A minibinder and its variants against a DUF4313 domain

The most distinctive residue of this site was a target tyrosine that met the starting binder in two ways, lying against a phenylalanine while hydrogen-bonding to a threonine and an aspartate. It sat in a strand of the target, a DUF4313 domain-containing protein from Bacteroidales.

Target sequence: MIQTIYKGTDLVFNIKLEDKDGIPFRVRNTSEFILRLYTTNPAEFIECSFKDGDLTGIIEEDRIDKAVINSSDLDKLQSGLIYYSYSFKSPNAMFNDAYYDEVVKGQTNYYLK

Starting minibinder, 72 residues: DRLTFRFFSDREEALRFLEEVMAEMELLEEENLRGPNGVTFVLYILRKKDGEIWFVMFVRLSDGSYTVDISH

The predicted pose of the binder on its target:
């Protein structure tokens, strides 16, 4: 079911990264993780990321990472379904360097009005 | 409110997991997408028996690894 959210509110996603066996690992333990949220234009996005040792828009809680999009950031997006794209670079970047030019179009259950 | 990314180096393991996720769900829509550099994505929109909608992606990344992404 698509849920409507309104500008002026915060949006929070629980982020779970898992290895092939379903064992979770944390965003900070990657070399890089970039999540971008957008609606009508993928070039107009909100970034939640870990890169160069710094978290942006990601809050580390005890057992879960959360992507937090505050209301002022949501106000920058046009109304529409919220999509995501991401790129990822594993802790062993010499073997799994897969974040350039990655355009992965995912979809969320949220409609922004 | 959850985005889950499960990472695989082996395509067959990723496909087995995808099949397990899709088991006993109704496939509503399947869309094949291509990105730059040979990246491919398949989006599945699925419905559980209780009516819950899941968005699942099967992704081949540019380094040849795979993810199965789940949003619900």
């Amino acid at each position: 079911m698509i849920q409507t959210i309104y500008k002026g509110t915060d949006l929070v996603f629980n982020i779970k990264l898992e290895d092939k066996d379903g064992i979770p690992f944390r965003v900070r333990n990657t070399s890089e993780f970039i999540l971008r949220l957008y609606t009508t234009n993928p070039a107009e996005f909100i970034e939640c990321s870990f890169k160069d040792g710094d978290l942006t828009g990601i809050i580390e809680e005890d057992r879960i990472d959360k992507a937090v999009i505050n209301s002022s950031d949501l106000d920058k997006l046009q109304s529409g379904l919220i999509y995501y794209s991401y790129s990822f670079k594993s802790p062993n970047a010499m073997f799994n360097d897969a974040y350039y030019d990655e355009v992965v179009k995912g979809q969320t259950n949220y409609y922004l009005k | 409110d959850r985005l889950t990314f499960r990472f695989f180096s082996d395509r067959e393991e990723a496909l087995r997991f995808l099949e397990e996720v899709m088991a006993e769900m109704e496939l509503l829509e399947e869309e094949n997408l291509r990105g730059p550099n040979g990246v491919t994505f398949v989006l599945y929109i699925l419905r559980k028996k209780d009516g819950e909608i899941w968005f699942v992606m099967f992704v081949r990344l540019s380094d040849g690894s795979y993810t199965v992404d789940i949003s619900h």

All structures and binding effects here were computed, and experiments might show something different.

The binder's first strand paired, backbone to backbone, with target residues Asn14 to Lys20. Its later strands covered the target's Glu102 to Asn109 stretch and that tyrosine, Tyr86. Each candidate carried mutations in the incumbent, the best binder so far, and was compared with it.

The first candidate was Phe41Ala, in the binder's third strand, where the ring had rested on target Val104. The change was predicted to be about neutral for binding, and the incumbent stayed. Alanine made no lasting contact, suggesting that the ring had contributed little.

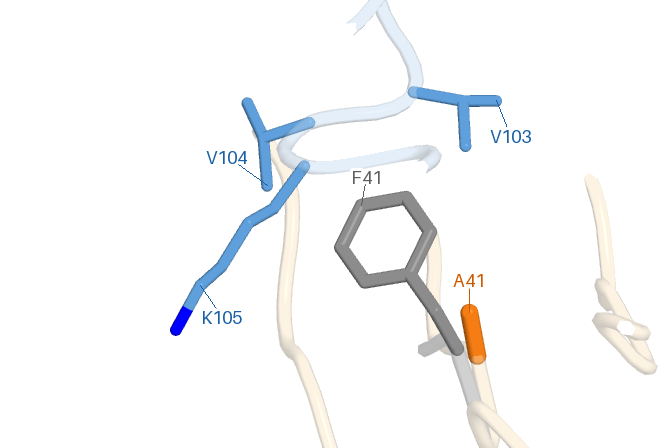
Binder Phe41Ala, with the old side chain gray, the new one orange, and target Val103, Val104 and Lys105 blue. These views use one predicted model apiece and draw its polar contacts as dashes; the text counts only contacts that most of the models share.

Next came Arg2Asn + Asp63Asn. Arg2, in the binder's first strand, had lain against target Asn14 and the similarly charged Lys16, while loop residue Asp63 had touched target Ala98. The predicted effect was favorable, and this became the incumbent. Asn2 hydrogen-bonded to target Asn14, and Asn63 kept the Ala98 contact. Relief of repulsion from Lys16 was a plausible reason, though neither mutation was tested alone.

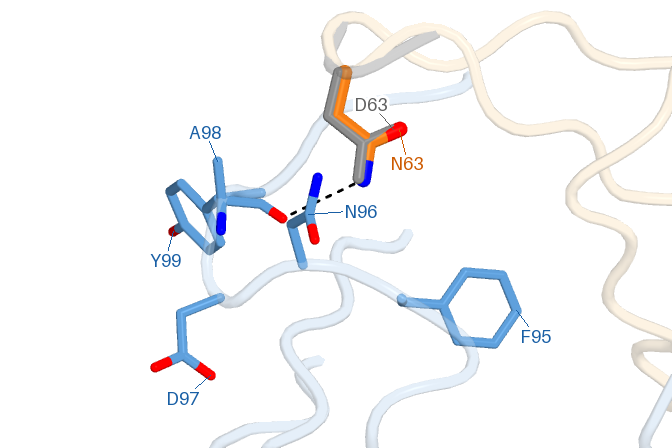
Binder Asp63Asn beside the target segment from Phe95 to Tyr99, including Ala98.

In Asp1Arg + Leu61Tyr, the terminal aspartate had contacted target Tyr110 and the backbone of Asn14, and the fourth-strand leucine had only grazed target Tyr100 and Asp101. The pair improved predicted binding and was carried forward. Arg1 hydrogen-bonded to target Gln3 and lay along Ile5, Phe13 and Tyr110. Tyr61 hydrogen-bonded to target Tyr86 and nestled against Tyr100 and Val104. Both longer side chains apparently reached underused surface, and either could have driven the gain.

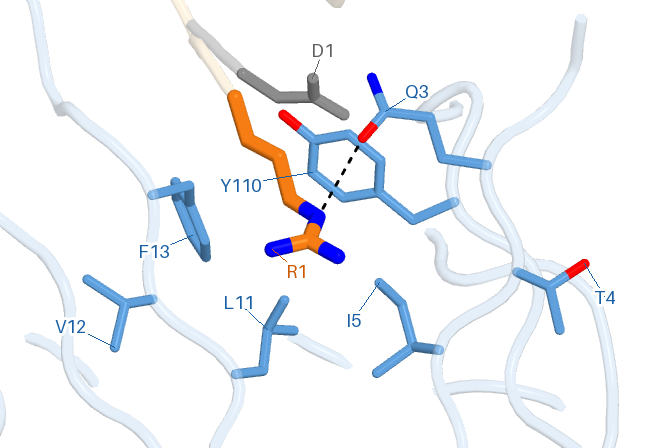
Binder Asp1Arg with target Gln3, Ile5, Phe13 and Tyr110.

Phe5His altered a first-strand ring that had sat among target Leu17, Phe33, Tyr84 and Tyr86. The result was predicted to be a far looser binder than the incumbent. It could not be placed reliably on the target, so there were no new contacts to read. A smaller, polar ring probably suited this hydrophobic pocket poorly.

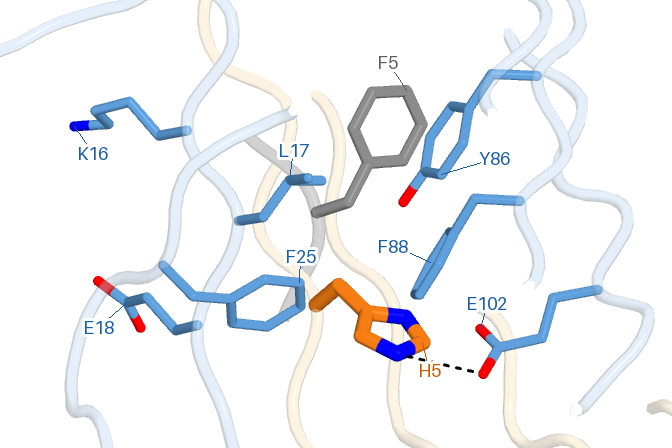
Binder Phe5His with target Leu17, Phe25, Tyr86 and Phe88.

Arg6Glu reversed the charge of the next binder residue, which had formed a salt bridge with target Glu18 and leaned on Lys20. This candidate was expected to bind far less avidly than the incumbent. Glu6 still lay against target Glu18, so attraction had presumably turned into repulsion.

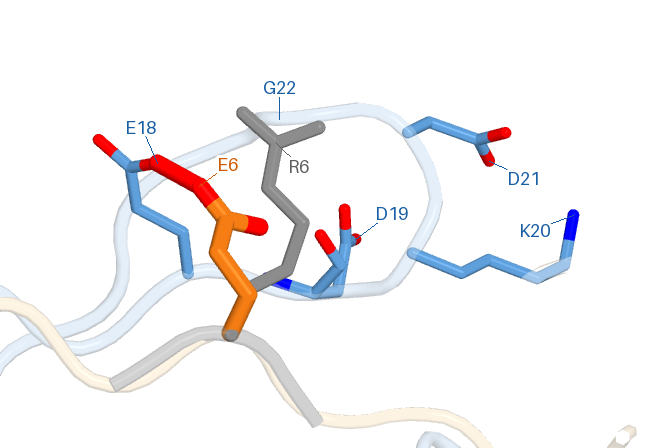
Binder Arg6Glu with target Glu18, Asp19 and Lys20.

Arg6Lys + Glu52Lys replaced the same salt-bridging arginine, along with a fourth-strand glutamate that had only brushed target Met1. The change hurt predicted binding badly. Lys6 touched target Glu18, Asp19 and Lys20 without forming the bridge, and binder Glu13 lost its own bridge to target Lys20. Lys52 stayed peripheral. Positive charge alone may not have substituted for arginine's reach and flat guanidinium group, although the second mutation left the blame uncertain.

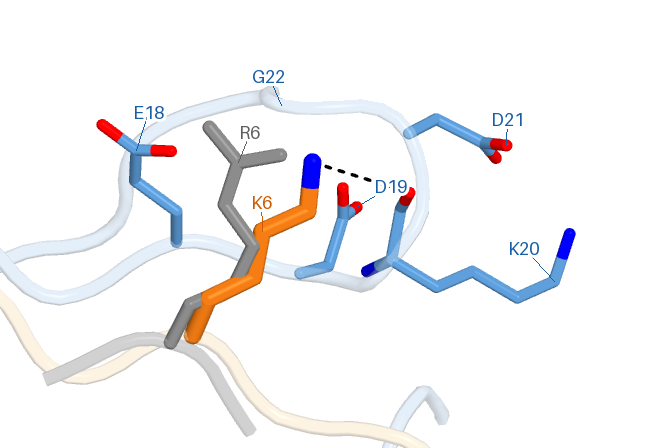
Binder Arg6Lys with the target segment from Glu18 to Gly22.

Phe5Tyr added a hydroxyl to the ring lodged among target Leu17, Phe33, Tyr84 and Tyr86. Its computed effect was strongly unfavorable, and no trustworthy bound arrangement emerged. The pocket may have offered the hydroxyl neither room nor a partner.

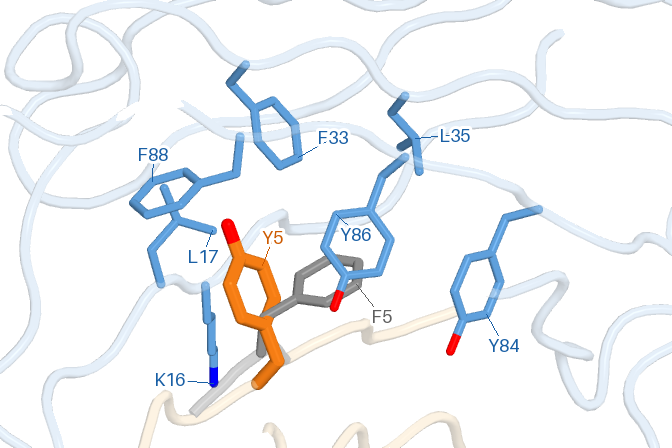
Binder Phe5Tyr, laid onto the incumbent's pose, with target Leu17, Phe33, Tyr84 and Tyr86.

Phe5Met + Phe55Tyr changed that pocket residue together with a fourth-strand ring that had covered target Ile2, Gln107, Thr108 and Asn109. The pair weakened predicted binding. Met5 preserved the backbone pairing and most of the pocket contacts but missed target Tyr84, while Tyr55 retained only target Thr108 and Asn109. Poorer packing at either position could have been responsible.

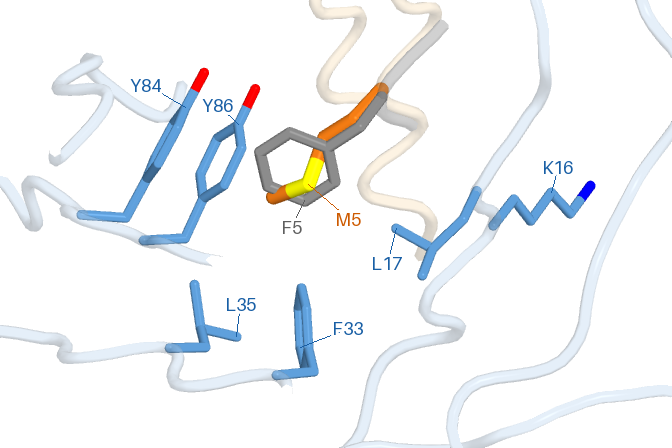
Binder Phe5Met with target Leu17, Phe33, Tyr84 and Tyr86.

Arg1Met + Ser71Val involved both ends of the binder. Arg1 had reached target Gln3, Ile5, Phe13 and Tyr110, and fifth-strand Ser71 had touched target Thr108 and hydrogen-bonded to Asn109. The candidate was modelled as about as tight a binder as the incumbent, which stayed. Met1 lay on target Phe13, Thr108 and Tyr110, and Val71 on target Tyr84 and Thr108. New nonpolar contact seemed to offset the lost hydrogen bonds.

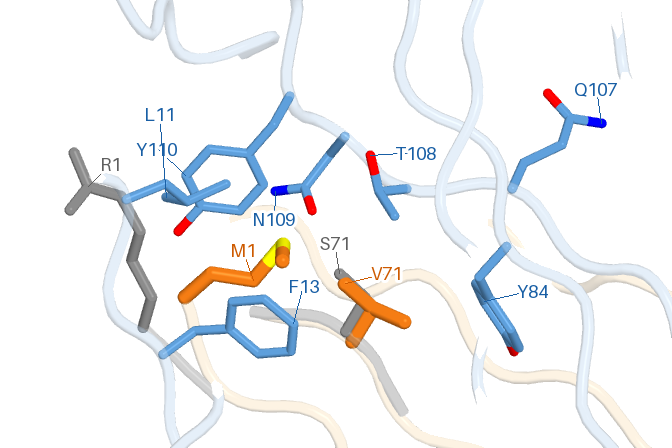
Binder Arg1Met + Ser71Val with target Phe13, Tyr84, Thr108, Asn109 and Tyr110.

Arg1Trp + Leu3Trp replaced that arginine and a first-strand leucine seated against target Phe13, Leu35 and Tyr84. This binder was expected to hold the target far less avidly than the incumbent. Trp1 added target Leu11 and Thr108 but lost the Gln3 bond, and Trp3 added target Leu37 and Thr108. Meanwhile, binder Asn2 lost its bonds to target Lys16 and Tyr110, and binder Phe5 lost target Tyr84. The bulky rings may have gained contact by unseating their neighbors.

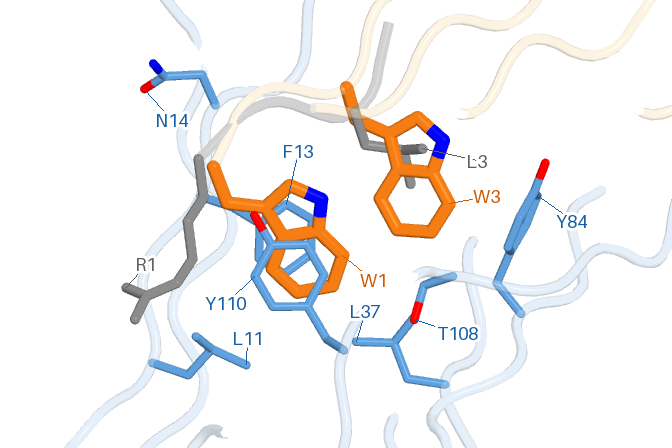
Binder Arg1Trp + Leu3Trp with target Leu11, Phe13, Leu37, Tyr84 and Tyr110.

In Phe8Trp + Tyr61Val, first-strand Phe8 had rested on target Lys20, and Tyr61 had engaged target Tyr86, Tyr100 and Val104. The change hurt modelled binding. Trp8 still touched target Lys20, but binder Glu13 lost its salt bridge there. Val61 met target Tyr100 and Glu102 without bonding to Tyr86. Either loss might have outweighed the new hydrogen bonds from binder Arg6 to the target backbone.

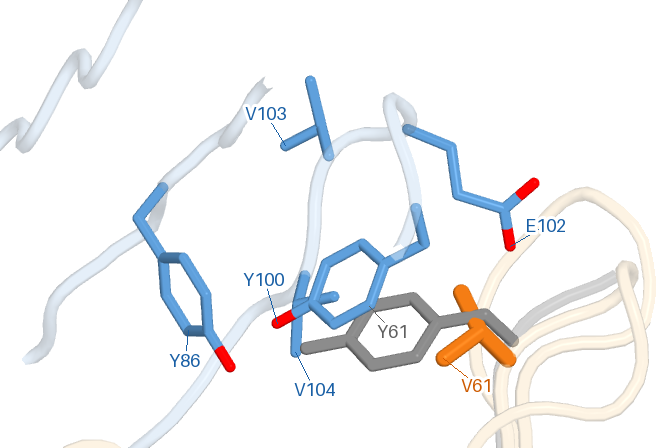
Binder Tyr61Val with target Tyr86, Tyr100, Glu102 and Val104.

Arg6Tyr + Ser71Val exchanged the binder's partners for target Glu18 and Asn109, respectively. The predicted effect was unfavorable. Tyr6 lay on target Glu18 with no charge to pair with it, and Val71 touched only target Thr108. Since Val71 had appeared in a neutral candidate, the missing salt bridge was the likelier cause, though it was not isolated.

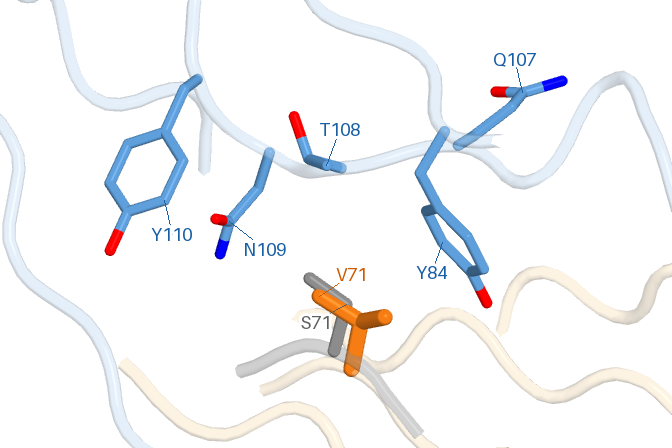
Binder Ser71Val with target Tyr84, Thr108 and Asn109.

Glu52Lys + Tyr61Trp changed the glutamate near target Met1 and the tyrosine bonded to target Tyr86. The pair had essentially no effect on predicted binding and was not kept. Lys52 made no persistent contact, while Trp61 pressed against target Tyr86, Glu102 and Val104. A broader ring may have compensated for the lost hydrogen bond. The tolerance of Lys52 here also pointed toward Arg6Lys as the problem in the earlier pair.

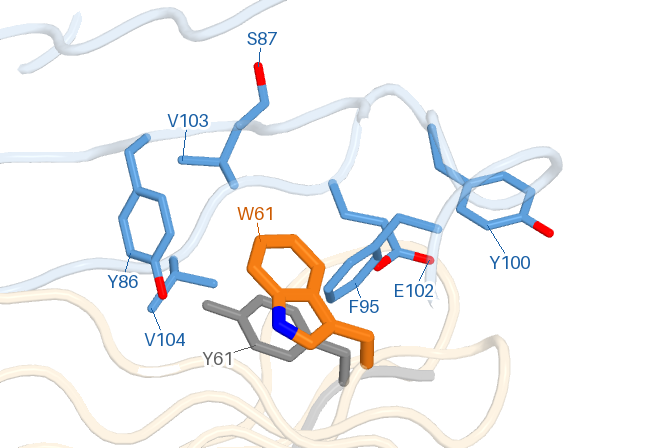
Binder Tyr61Trp with target Tyr86, Tyr100, Glu102 and Val104.

Phe55Val shortened the side chain lying over target Ile2 and Gln107 to Asn109. The result was predicted to be a tighter binder than the incumbent and took its place. Val55 gave up target Ile2 but kept the rest, and binder Leu43 now reached target Gln107. A compact, beta-branched residue suits a strand and perhaps let the surfaces settle closer.

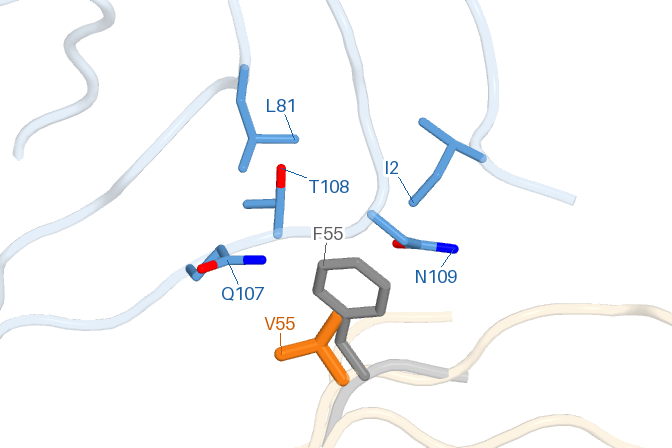
Binder Phe55Val with target Ile2, Gln107, Thr108 and Asn109.

Arg1Met + Val55Phe replaced the arginine bonded to target Gln3 and restored the ring where valine had touched target Gln107 to Asn109. This candidate was expected to bind less avidly than the incumbent. Met1 lost target Gln3 and Ile5. Phe55 touched the same residues as valine, but binder Leu43 and Ile53 lost their respective links to target Gln107 and Asn109. That fitted a preference for valine at position 55, although Met1 may have contributed.

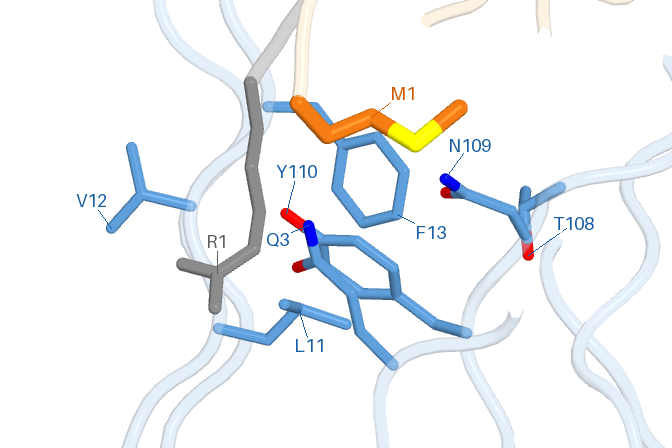
Binder Arg1Met with target Gln3, Phe13, Thr108 and Tyr110.

Phe5Trp enlarged the ring surrounded by target Leu17, Phe33, Tyr84 and Tyr86. The change was predicted to hurt binding severely, and the complex could not be modelled with confidence. The indole was probably too large for the pocket.

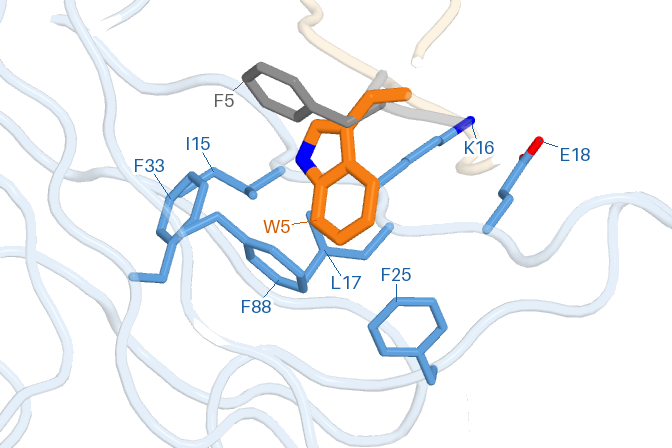
Binder Phe5Trp, laid onto the incumbent's pose, with target Leu17, Phe25, Phe33 and Phe88.

In Glu13Lys + Asp69Gly, the helix glutamate had formed a salt bridge with target Lys20, and the fifth-strand aspartate had hydrogen-bonded to target Tyr86. The computed effect was unfavorable. Lys13 put a like charge beside target Lys20, and Gly69 left target Tyr86, merely skimming Tyr84. Repulsion, the lost bond or a more flexible strand could each have played a part.

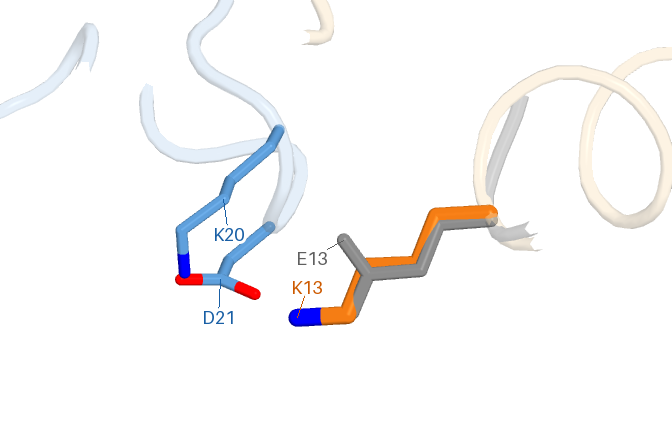
Binder Glu13Lys with target Lys20 and Asp21.

The best design overall was the Phe55Val candidate, carrying Asp1Arg + Arg2Asn + Phe55Val + Leu61Tyr + Asp63Asn. It was predicted to bind far better than the start, with a confidently modelled interface.

Final sequence: RNLTFRFFSDREEALRFLEEVMAEMELLEEENLRGPNGVTFVLYILRKKDGEIWVVMFVRYSNGSYTVDISH

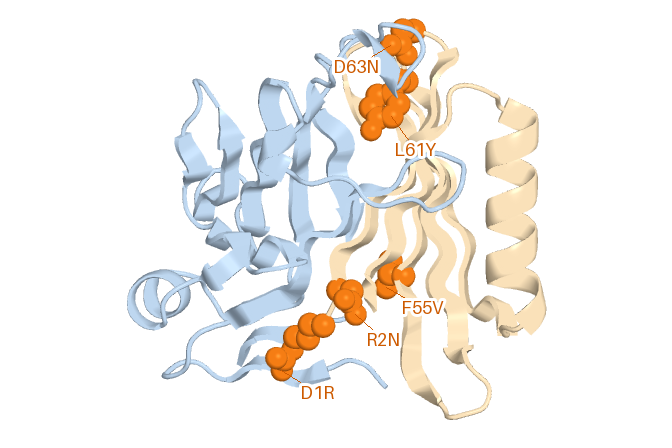
The whole final complex, with the target pale blue, the binder pale orange and the side chains that differ from the start as orange spheres.

Taken together, the predictions favored a binder strand paired along target Asn14 to Lys20, with binder Leu3, Phe5 and Phe7 facing the hydrophobic surface. Position 5 wanted phenylalanine, since histidine, tyrosine and tryptophan fared far worse and a pair containing methionine also lost ground. Position 6 did best with arginine bridging to target Glu18. Phe7 was never varied, so its importance rested on contacts alone.

Around that core, the predictions favored a compact valine at binder position 55. With less certainty, because those mutations came in pairs, they favored a long side chain at 1, a neutral polar one at 2, an acid at 13 facing target Lys20, and an aromatic at 61 with a hydrogen-bonding residue at 69 to engage target Tyr86. Binder positions 41, 52 and 71 looked more forgiving. The things to avoid were like charges beside target Lys16, Glu18 or Lys20, tryptophans at binder positions 1 and 3 together, and added polarity or bulk at binder position 5.